# Fitting a nanobody to a PadR family regulator

How does a binder grip a surface where greasy side chains lie among acidic ones? It must cover the hydrophobic groups without stranding carboxylates away from water or hydrogen-bond partners. That is the problem at this site on a PadR family transcriptional regulator from Bacillus manliponensis.

Target sequence: MRINQNQKQFQLEVVGYQYPYAEDKYDRNWLRVKVHVVEGEKKYETVDPFLLAEDISHMIEWFQVLPNPTYTELDFIEPNLCFAYVGEKGGLFEIDIQLTLEITPPWATNDTHVMKFFITEIEREEIVRSLHRQGEKFPERTE

Starting nanobody: QVQLQESGGGLVQAGGSLRLSCAASGNSSLIYAMGWYRQAPGKEREFVAAISRSGRTYYADSVKGRFTISRDNAKNTVYLQMNSLKPEDTAVYYCASGPPEYWGQGTQVTVSS

In silico complex, binder last:
């Protein structure tokens, strides 16, 4: 998924499974997740295993139902990433993306770095489509 | 700076139910996600269930539909409701919290056939 506004960009891409040969179903579903962050001239990129394959479905569902999410914050078992819906402003969806731990940019001044975006309905739909493509490429592995 | 104490283990017949509790004490700001792992004799420790700070639940396939994880943030306590228990569920059950990673001492669950 990708959000690009003014001098800010957030990109999240699944690039593989962290443990492709793990026998344990929990371990075999950890994803290698690339995060790319741009703020002005500053860029930071990481690949870290902080999402499960089923979390892609949770992200799809959460973005799909904006502006009426079942819960305003979408978190995951690992605290690296959290999405927060702040509200609707001028027909735009105000989203906070919270970054911690390994995916925190080195220029962050707090333990939790927040990137604020105002996304259109079209941008929300593109996020959902991008997440669907990633979920099809790296599906939940049950057996 | 976080201590986890499991309770609720014991002996139960197959098809029965148990409810495990895990009380966290110490610095509550260090308590994020909480979960349960288990280890049977001669086997590796395996994931059972986890719950995020906001209440999002995750389950191993072997327990889905039978076990329910929940939490009470006011008490800093996580629960594992275990229904339709099988002899294969016999293990020491460990509470875990993280990050940073904290572990309890474990509680024995024995399911007789």
């Amino acid at each position: 998924m990708r959000i690009n506004q003014n001098q800010k960009q957030f990109q999240l891409e699944v690039v593989g499974y962290q443990y492709p040969y793990a026998e344990d179903k929990y371990d075999r579903n950890w994803l290698r997740v690339k995060v790319h962050v741009v703020e002005g001239e500053k860029k930071y990129e990481t690949v870290d295993p902080f999402l499960l394959a089923e979390d892609i479905s949770h992200m799809i569902e959460w973005f799909q139902v904006l502006p009426n999410p079942t819960y305003t914050e979408l978190d995951f078992i690992e605290p690296n990433l959290c999405f927060a819906y702040v509200g609707e402003k001028g027909g735009l969806f105000e989203i906070d993306i919270q970054l911690t731990l390994e995916i925190t940019p080195p220029w962050a001044t707090n333990d939790t770095h927040v990137m604020k975006f105002f996304i259109t309905e079209i941008e929300r739909e593109e996020i959902v489509r991008s997440l669907h493509r990633q979920g099809e490429k790296f599906p939940e592995r049950t057996e | 700076q976080v201590q986890l104490q499991e309770s609720g283990g014991g002996l139960v017949q197959a098809g029965g139910s148990l409810r495990l509790s895990c009380a966290a004490s110490g610095n509550s700001s260090l308590i994020y996600a909480m979960g349960w792992y288990r280890q049977a004799p001669g086997k590796e420790r395996e994931f059972v269930a986890a719950i995020s700070r906001s209440g999002r639940t995750y389950y191993a396939d072997s327990v889905k539909g039978r076990f329910t994880i929940s939490r009470d943030n006011a008490k800093n306590t996580v629960y594992l409701q275990m229904n339709s228990l099988k002899p294969e569920d016999t293990a020491v059950y460990y509470c875990a919290s993280g990050p940073p990673e904290y572990w309890g001492q474990g509680t024995q669950v024995t399911v007789s056939s």

All structures and binding outcomes here are computed, and none is measured. Numbering runs sequentially along each chain, not by an antibody scheme.

The site joins a target loop carrying D75, I77 and P79 to a helix carrying E54, D55 and H58. Each mutant is made from, and compared with, the incumbent: the best nanobody so far.

## R56G

Problem: Does R56G, in CDR2, leave affinity intact?

Solution: Yes, predicted affinity is about the same, and the incumbent stays. Arginine hydrogen-bonds to target H58, Y71 and the D75 backbone, whereas glycine makes no lasting contact. Binder Y58 now leans on target H58, perhaps compensating.

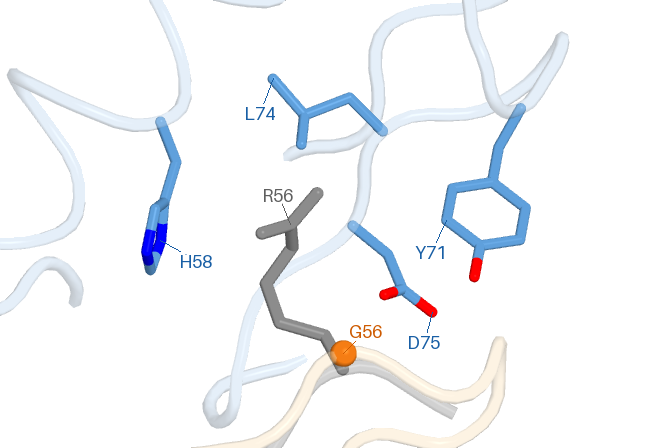
R56G beside target H58, Y71 and D75, with the old side chain gray, the new orange and target residues blue. Here and below, any dashes link polar atoms that lie close in one sampled model; the text goes by what most predictions agree on, which may be fewer bonds.

## Y58K

Problem: How does Y58K, in CDR2, rate as an edit?

Solution: Very harmful, by prediction. Tyrosine rests against target L52, E54 and I77 and hydrogen-bonds to D55. The lysine mutant has no reliable placement, suggesting that a complementary charge cannot replace the ring.

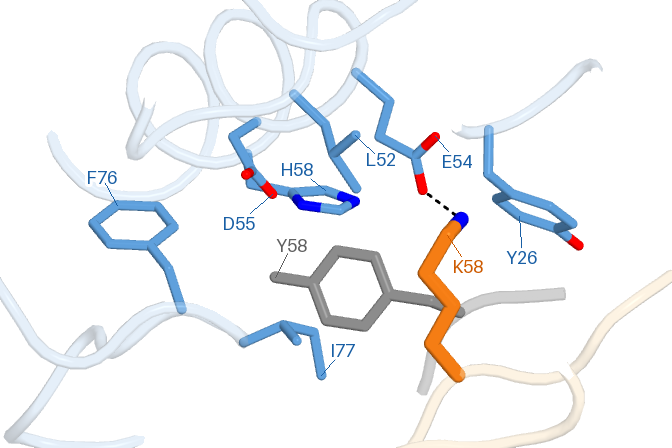
Y58K among target L52, E54, D55 and I77.

## Y58W

Problem: Does Y58W bind more tightly or more loosely than the incumbent?

Solution: More tightly in the model, so it becomes the incumbent. Tryptophan keeps the hydrogen bond to target D55 and the packing with E54 and I77, while trading L52 for F76. Binder R56 also reaches target L74. The indole plausibly offers more surface while still supplying a hydrogen-bond donor.

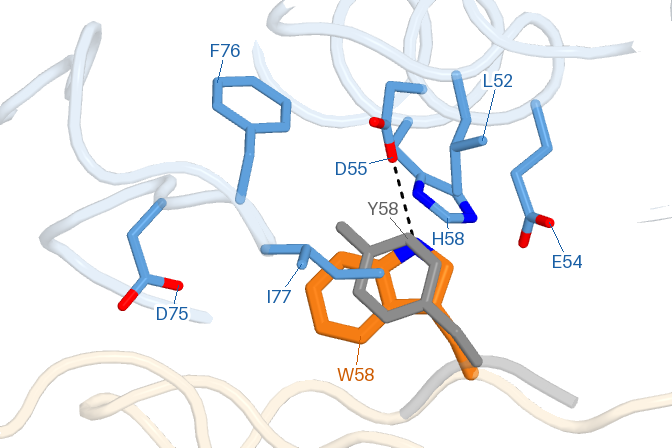
Y58W among target E54, D55, F76 and I77.

## Y32F

Problem: Is binding stronger or weaker with Y32F, in CDR1?

Solution: Weaker, as computed. Either ring lies against target P79, so the contacts do not explain why losing the hydroxyl matters.

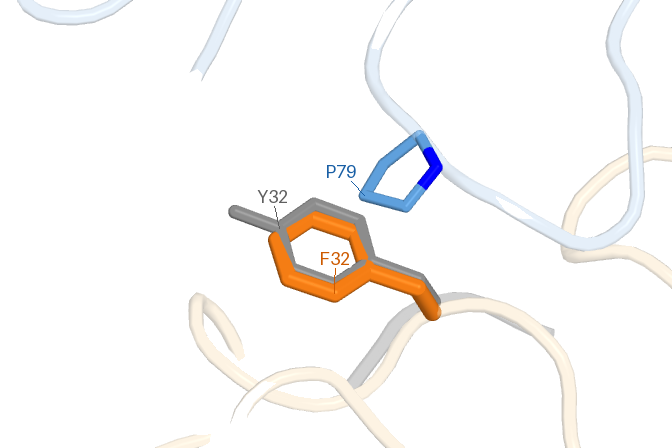
Y32F beside target P79.

## P99A

Problem: Does P99A, in CDR3, preserve affinity?

Solution: No, predicted affinity drops sharply. Proline nestles against target P79 and L101, while the alanine mutant finds no convincing fit. The ring probably supplies both packing surface and loop stiffness.

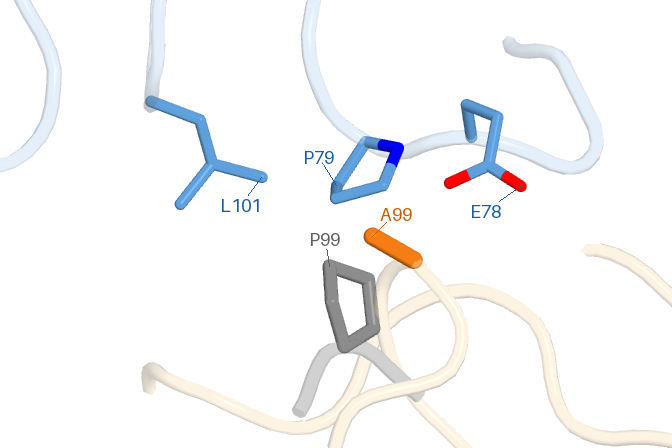
P99A near target E78, P79 and L101.

## P99S

Problem: How would you rate P99S?

Solution: Harmful, the prediction says. Serine still touches target P79 and adds a hydrogen bond to E78, but loses L101. That bond may explain why it costs less than alanine, though it does not make up for proline.

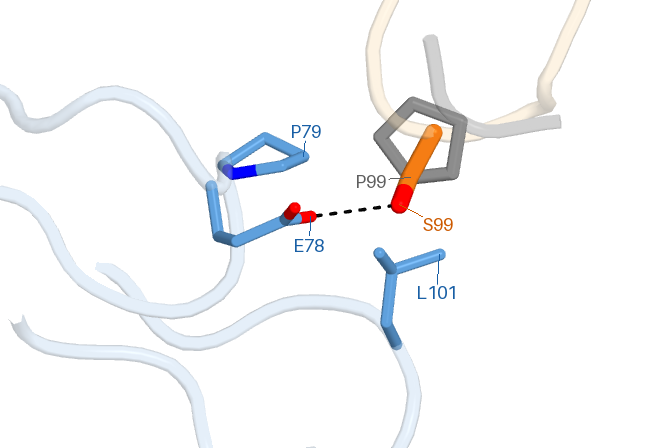
P99S near target E78, P79 and L101.

## A50M

Problem: Does A50M, in CDR2, tighten or loosen binding?

Solution: It loosens modelled binding greatly. Alanine's methyl group meets target I77, and with methionine the binding geometry becomes uncertain. There may be no room for a longer side chain, even a hydrophobic one.

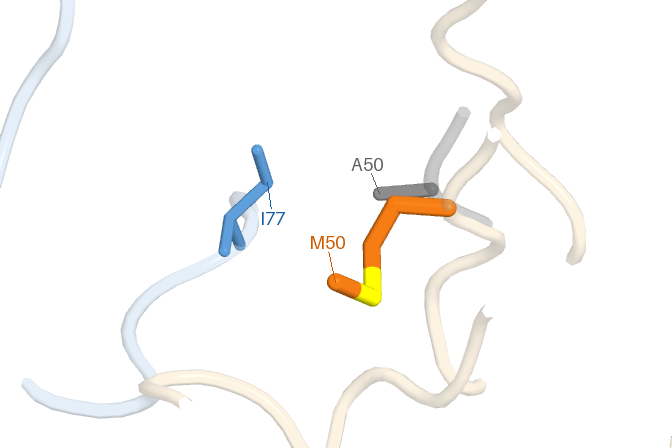
A50M beside target I77.

## A33V

Problem: Which word fits binding with A33V, in CDR1: stronger or weaker?

Solution: Weaker, by a wide predicted margin. This alanine also touches target I77, and the valine mutant cannot be placed with confidence. Branching probably crowds a close fit.

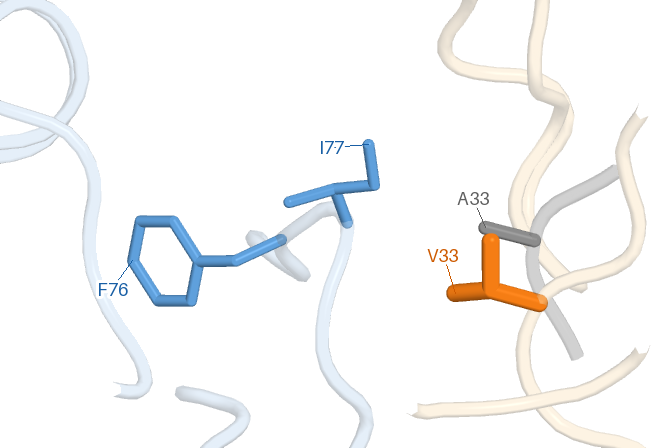
A33V beside target F76 and I77.

## W58M

Problem: Does W58M leave affinity intact?

Solution: No, computed affinity falls steeply. Tryptophan spans target E54, F76 and I77 and bonds to D55, whereas methionine yields no dependable complex. A flexible hydrophobic chain without a ring or donor seems insufficient.

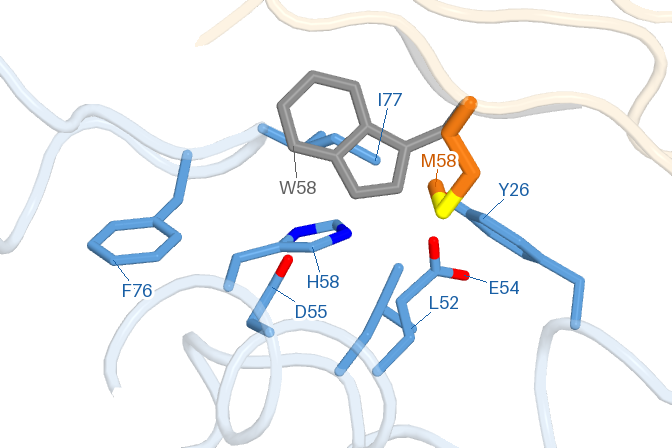
W58M overlaid on the incumbent's pose, near target E54, D55, F76 and I77.

## S52K

Problem: How does S52K, in CDR2, rate as an edit?

Solution: Very harmful to predicted binding. Serine's hydroxyl hydrogen-bonds to target D75, and the lysine mutant has no trustworthy bound structure. Although its charge complements the aspartate, lysine is probably too long for the space that serine occupies.

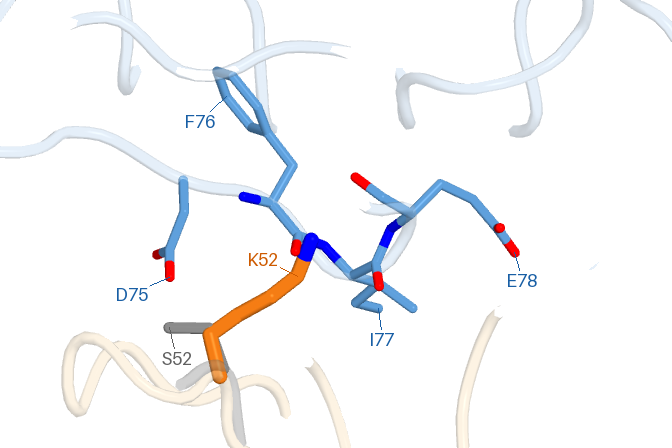
S52K overlaid on the incumbent's pose, near target D75, F76, I77 and E78.

## W58N

Problem: Does W58N bind more tightly or more loosely than the incumbent?

Solution: Far more loosely in the model, with no settled arrangement on the target. Asparagine could in principle donate a hydrogen bond to target D55, but is probably too small and polar to cover F76 and I77 as tryptophan does. Taken with lysine and methionine, it suggests that this position needs a broad aromatic face.

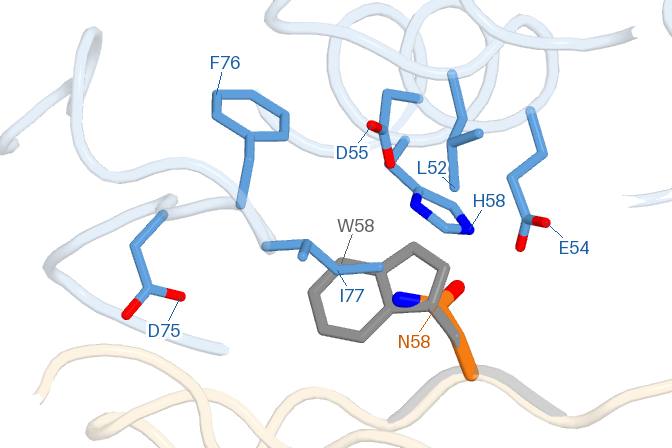
W58N overlaid on the incumbent's pose, near target E54, D55, F76 and I77.

## S54H

Problem: Is binding stronger or weaker with S54H, in CDR2?

Solution: Much weaker, by prediction. Serine holds target D75 through both its backbone and its hydroxyl, whereas the histidine mutant's position on the target is unresolved. The bulkier imidazole may be unable to reproduce that compact pair of hydrogen bonds.

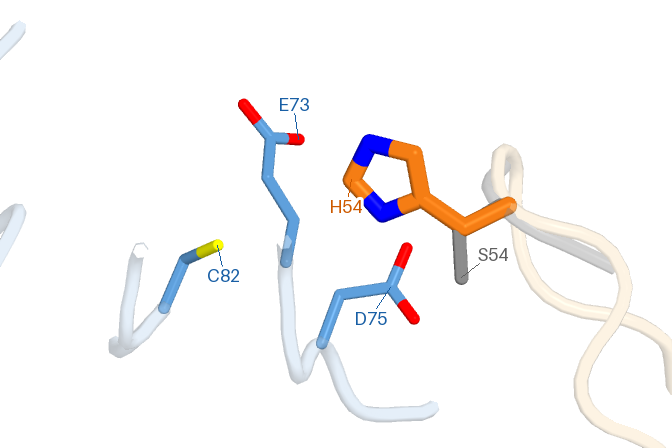
S54H overlaid on the incumbent's pose, near target E73, D75 and C82.

## R53E

Problem: Does R53E, in CDR2, preserve affinity?

Solution: No, expected affinity drops a long way. Arginine only grazes target D75, yet the glutamate mutant has no credible docked arrangement, so lost contacts explain little. Reversing the charge probably turns attraction to this acidic patch into repulsion, which needs no direct touch.

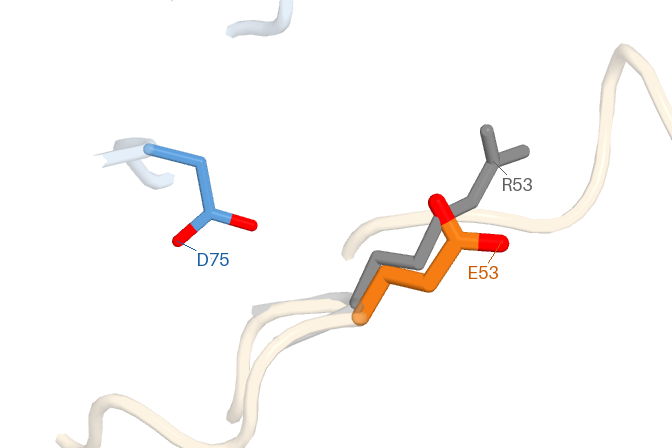
R53E overlaid on the incumbent's pose, near target D75.

## A50R

Problem: How would you rate A50R?

Solution: Very harmful, as computed. Alanine sits against target I77, and with arginine no clear binding mode emerges. Since uncharged methionine also fares badly here, size is the likely shared cause, and a charge beside isoleucine may add to the cost.

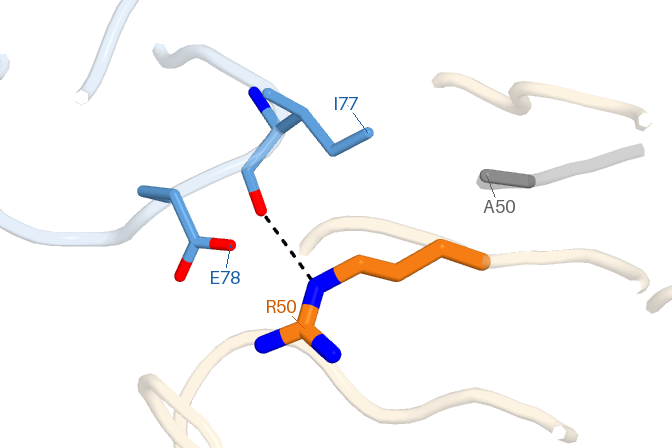
A50R beside target I77 and E78.

## R56L

Problem: Does R56L tighten or loosen binding?

Solution: It tightens predicted binding greatly, and this mutant, which retains Y58W, becomes the incumbent. Leucine keeps the packing against target H58 but gives up arginine's hydrogen bonds to H58 and the D75 backbone, along with its contacts to Y71 and L74. Its neighbors gain: binder S52 presses against target D75, binder S54 hydrogen-bonds to the backbone of target E73, and binder W58 adds packing with target D55.

Glycine's neutral result already suggests that arginine's bonds bring little net benefit. A compact hydrophobic side chain may cover target H58, as glycine cannot, while letting CDR2 settle closer.

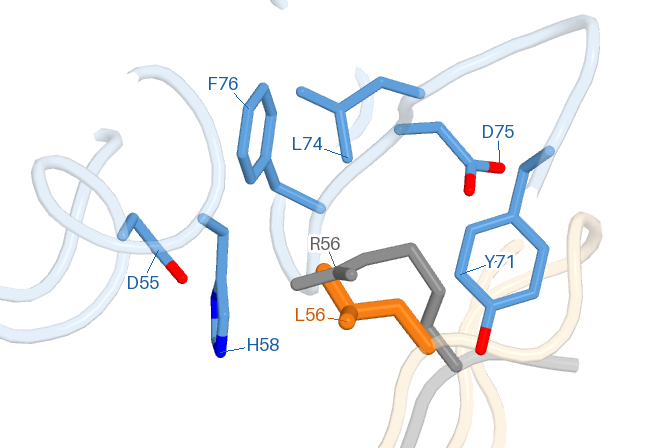
R56L among target H58, Y71, L74 and D75.

## S52D

Problem: Which word fits binding with S52D: stronger or weaker?

Solution: Far weaker in the model, so the incumbent stays. Serine both touches and hydrogen-bonds to target D75, while the aspartate mutant cannot be reliably positioned. Facing carboxylates probably repel, but lysine's similar result suggests that the small hydroxyl itself matters.

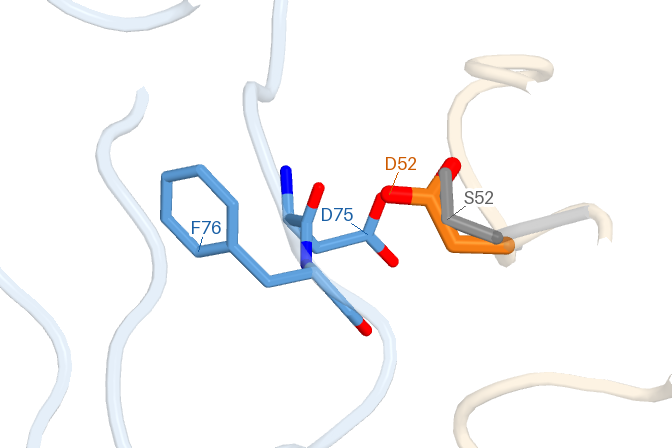
S52D overlaid on the incumbent's pose, near target D75 and F76.

## R56L/Y58W

The best design overall carries R56L/Y58W. It is predicted to bind far better than the starting nanobody, with a confidently modelled interface.

Final nanobody: QVQLQESGGGLVQAGGSLRLSCAASGNSSLIYAMGWYRQAPGKEREFVAAISRSGLTWYADSVKGRFTISRDNAKNTVYLQMNSLKPEDTAVYYCASGPPEYWGQGTQVTVSS

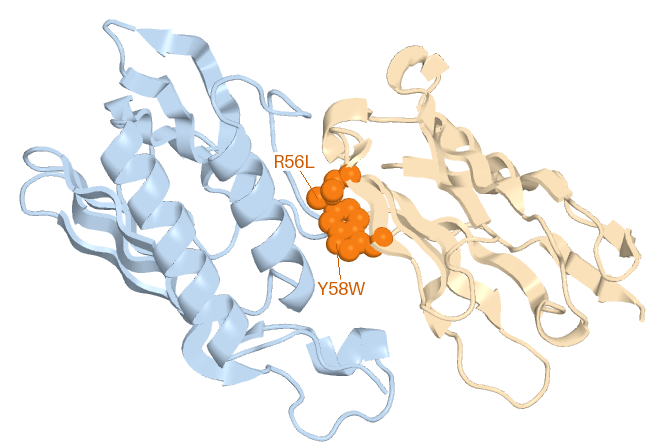
The whole final complex, with the target pale blue, the binder pale orange and the R56L/Y58W side chains as orange spheres.

## What this target wants

The predictions favor a large aromatic side chain with a hydrogen-bond donor at binder position 58. Tryptophan is the best of those tried, bridging the target helix to F76 and I77 while bonding to D55. At binder position 56, they prefer leucine against target H58 over arginine or glycine.

Around these, they favor keeping side chains small: binder A33 and A50 against target I77, and binder S52 and S54 as hydrogen-bond partners for target D75. Binder Y32 and P99 cover target P79 and do better than the replacements tried. In the framework, binder Y37 and F47 meet target Y26, and binder D61 forms a salt bridge with target K25, though no edit tests these contacts.

The predictions argue against extra bulk at the small positions, a nonaromatic side chain at binder position 58, and negative charge near target D75. Nor do they reward adding positive charge simply because the site is acidic, as shape appears to come first.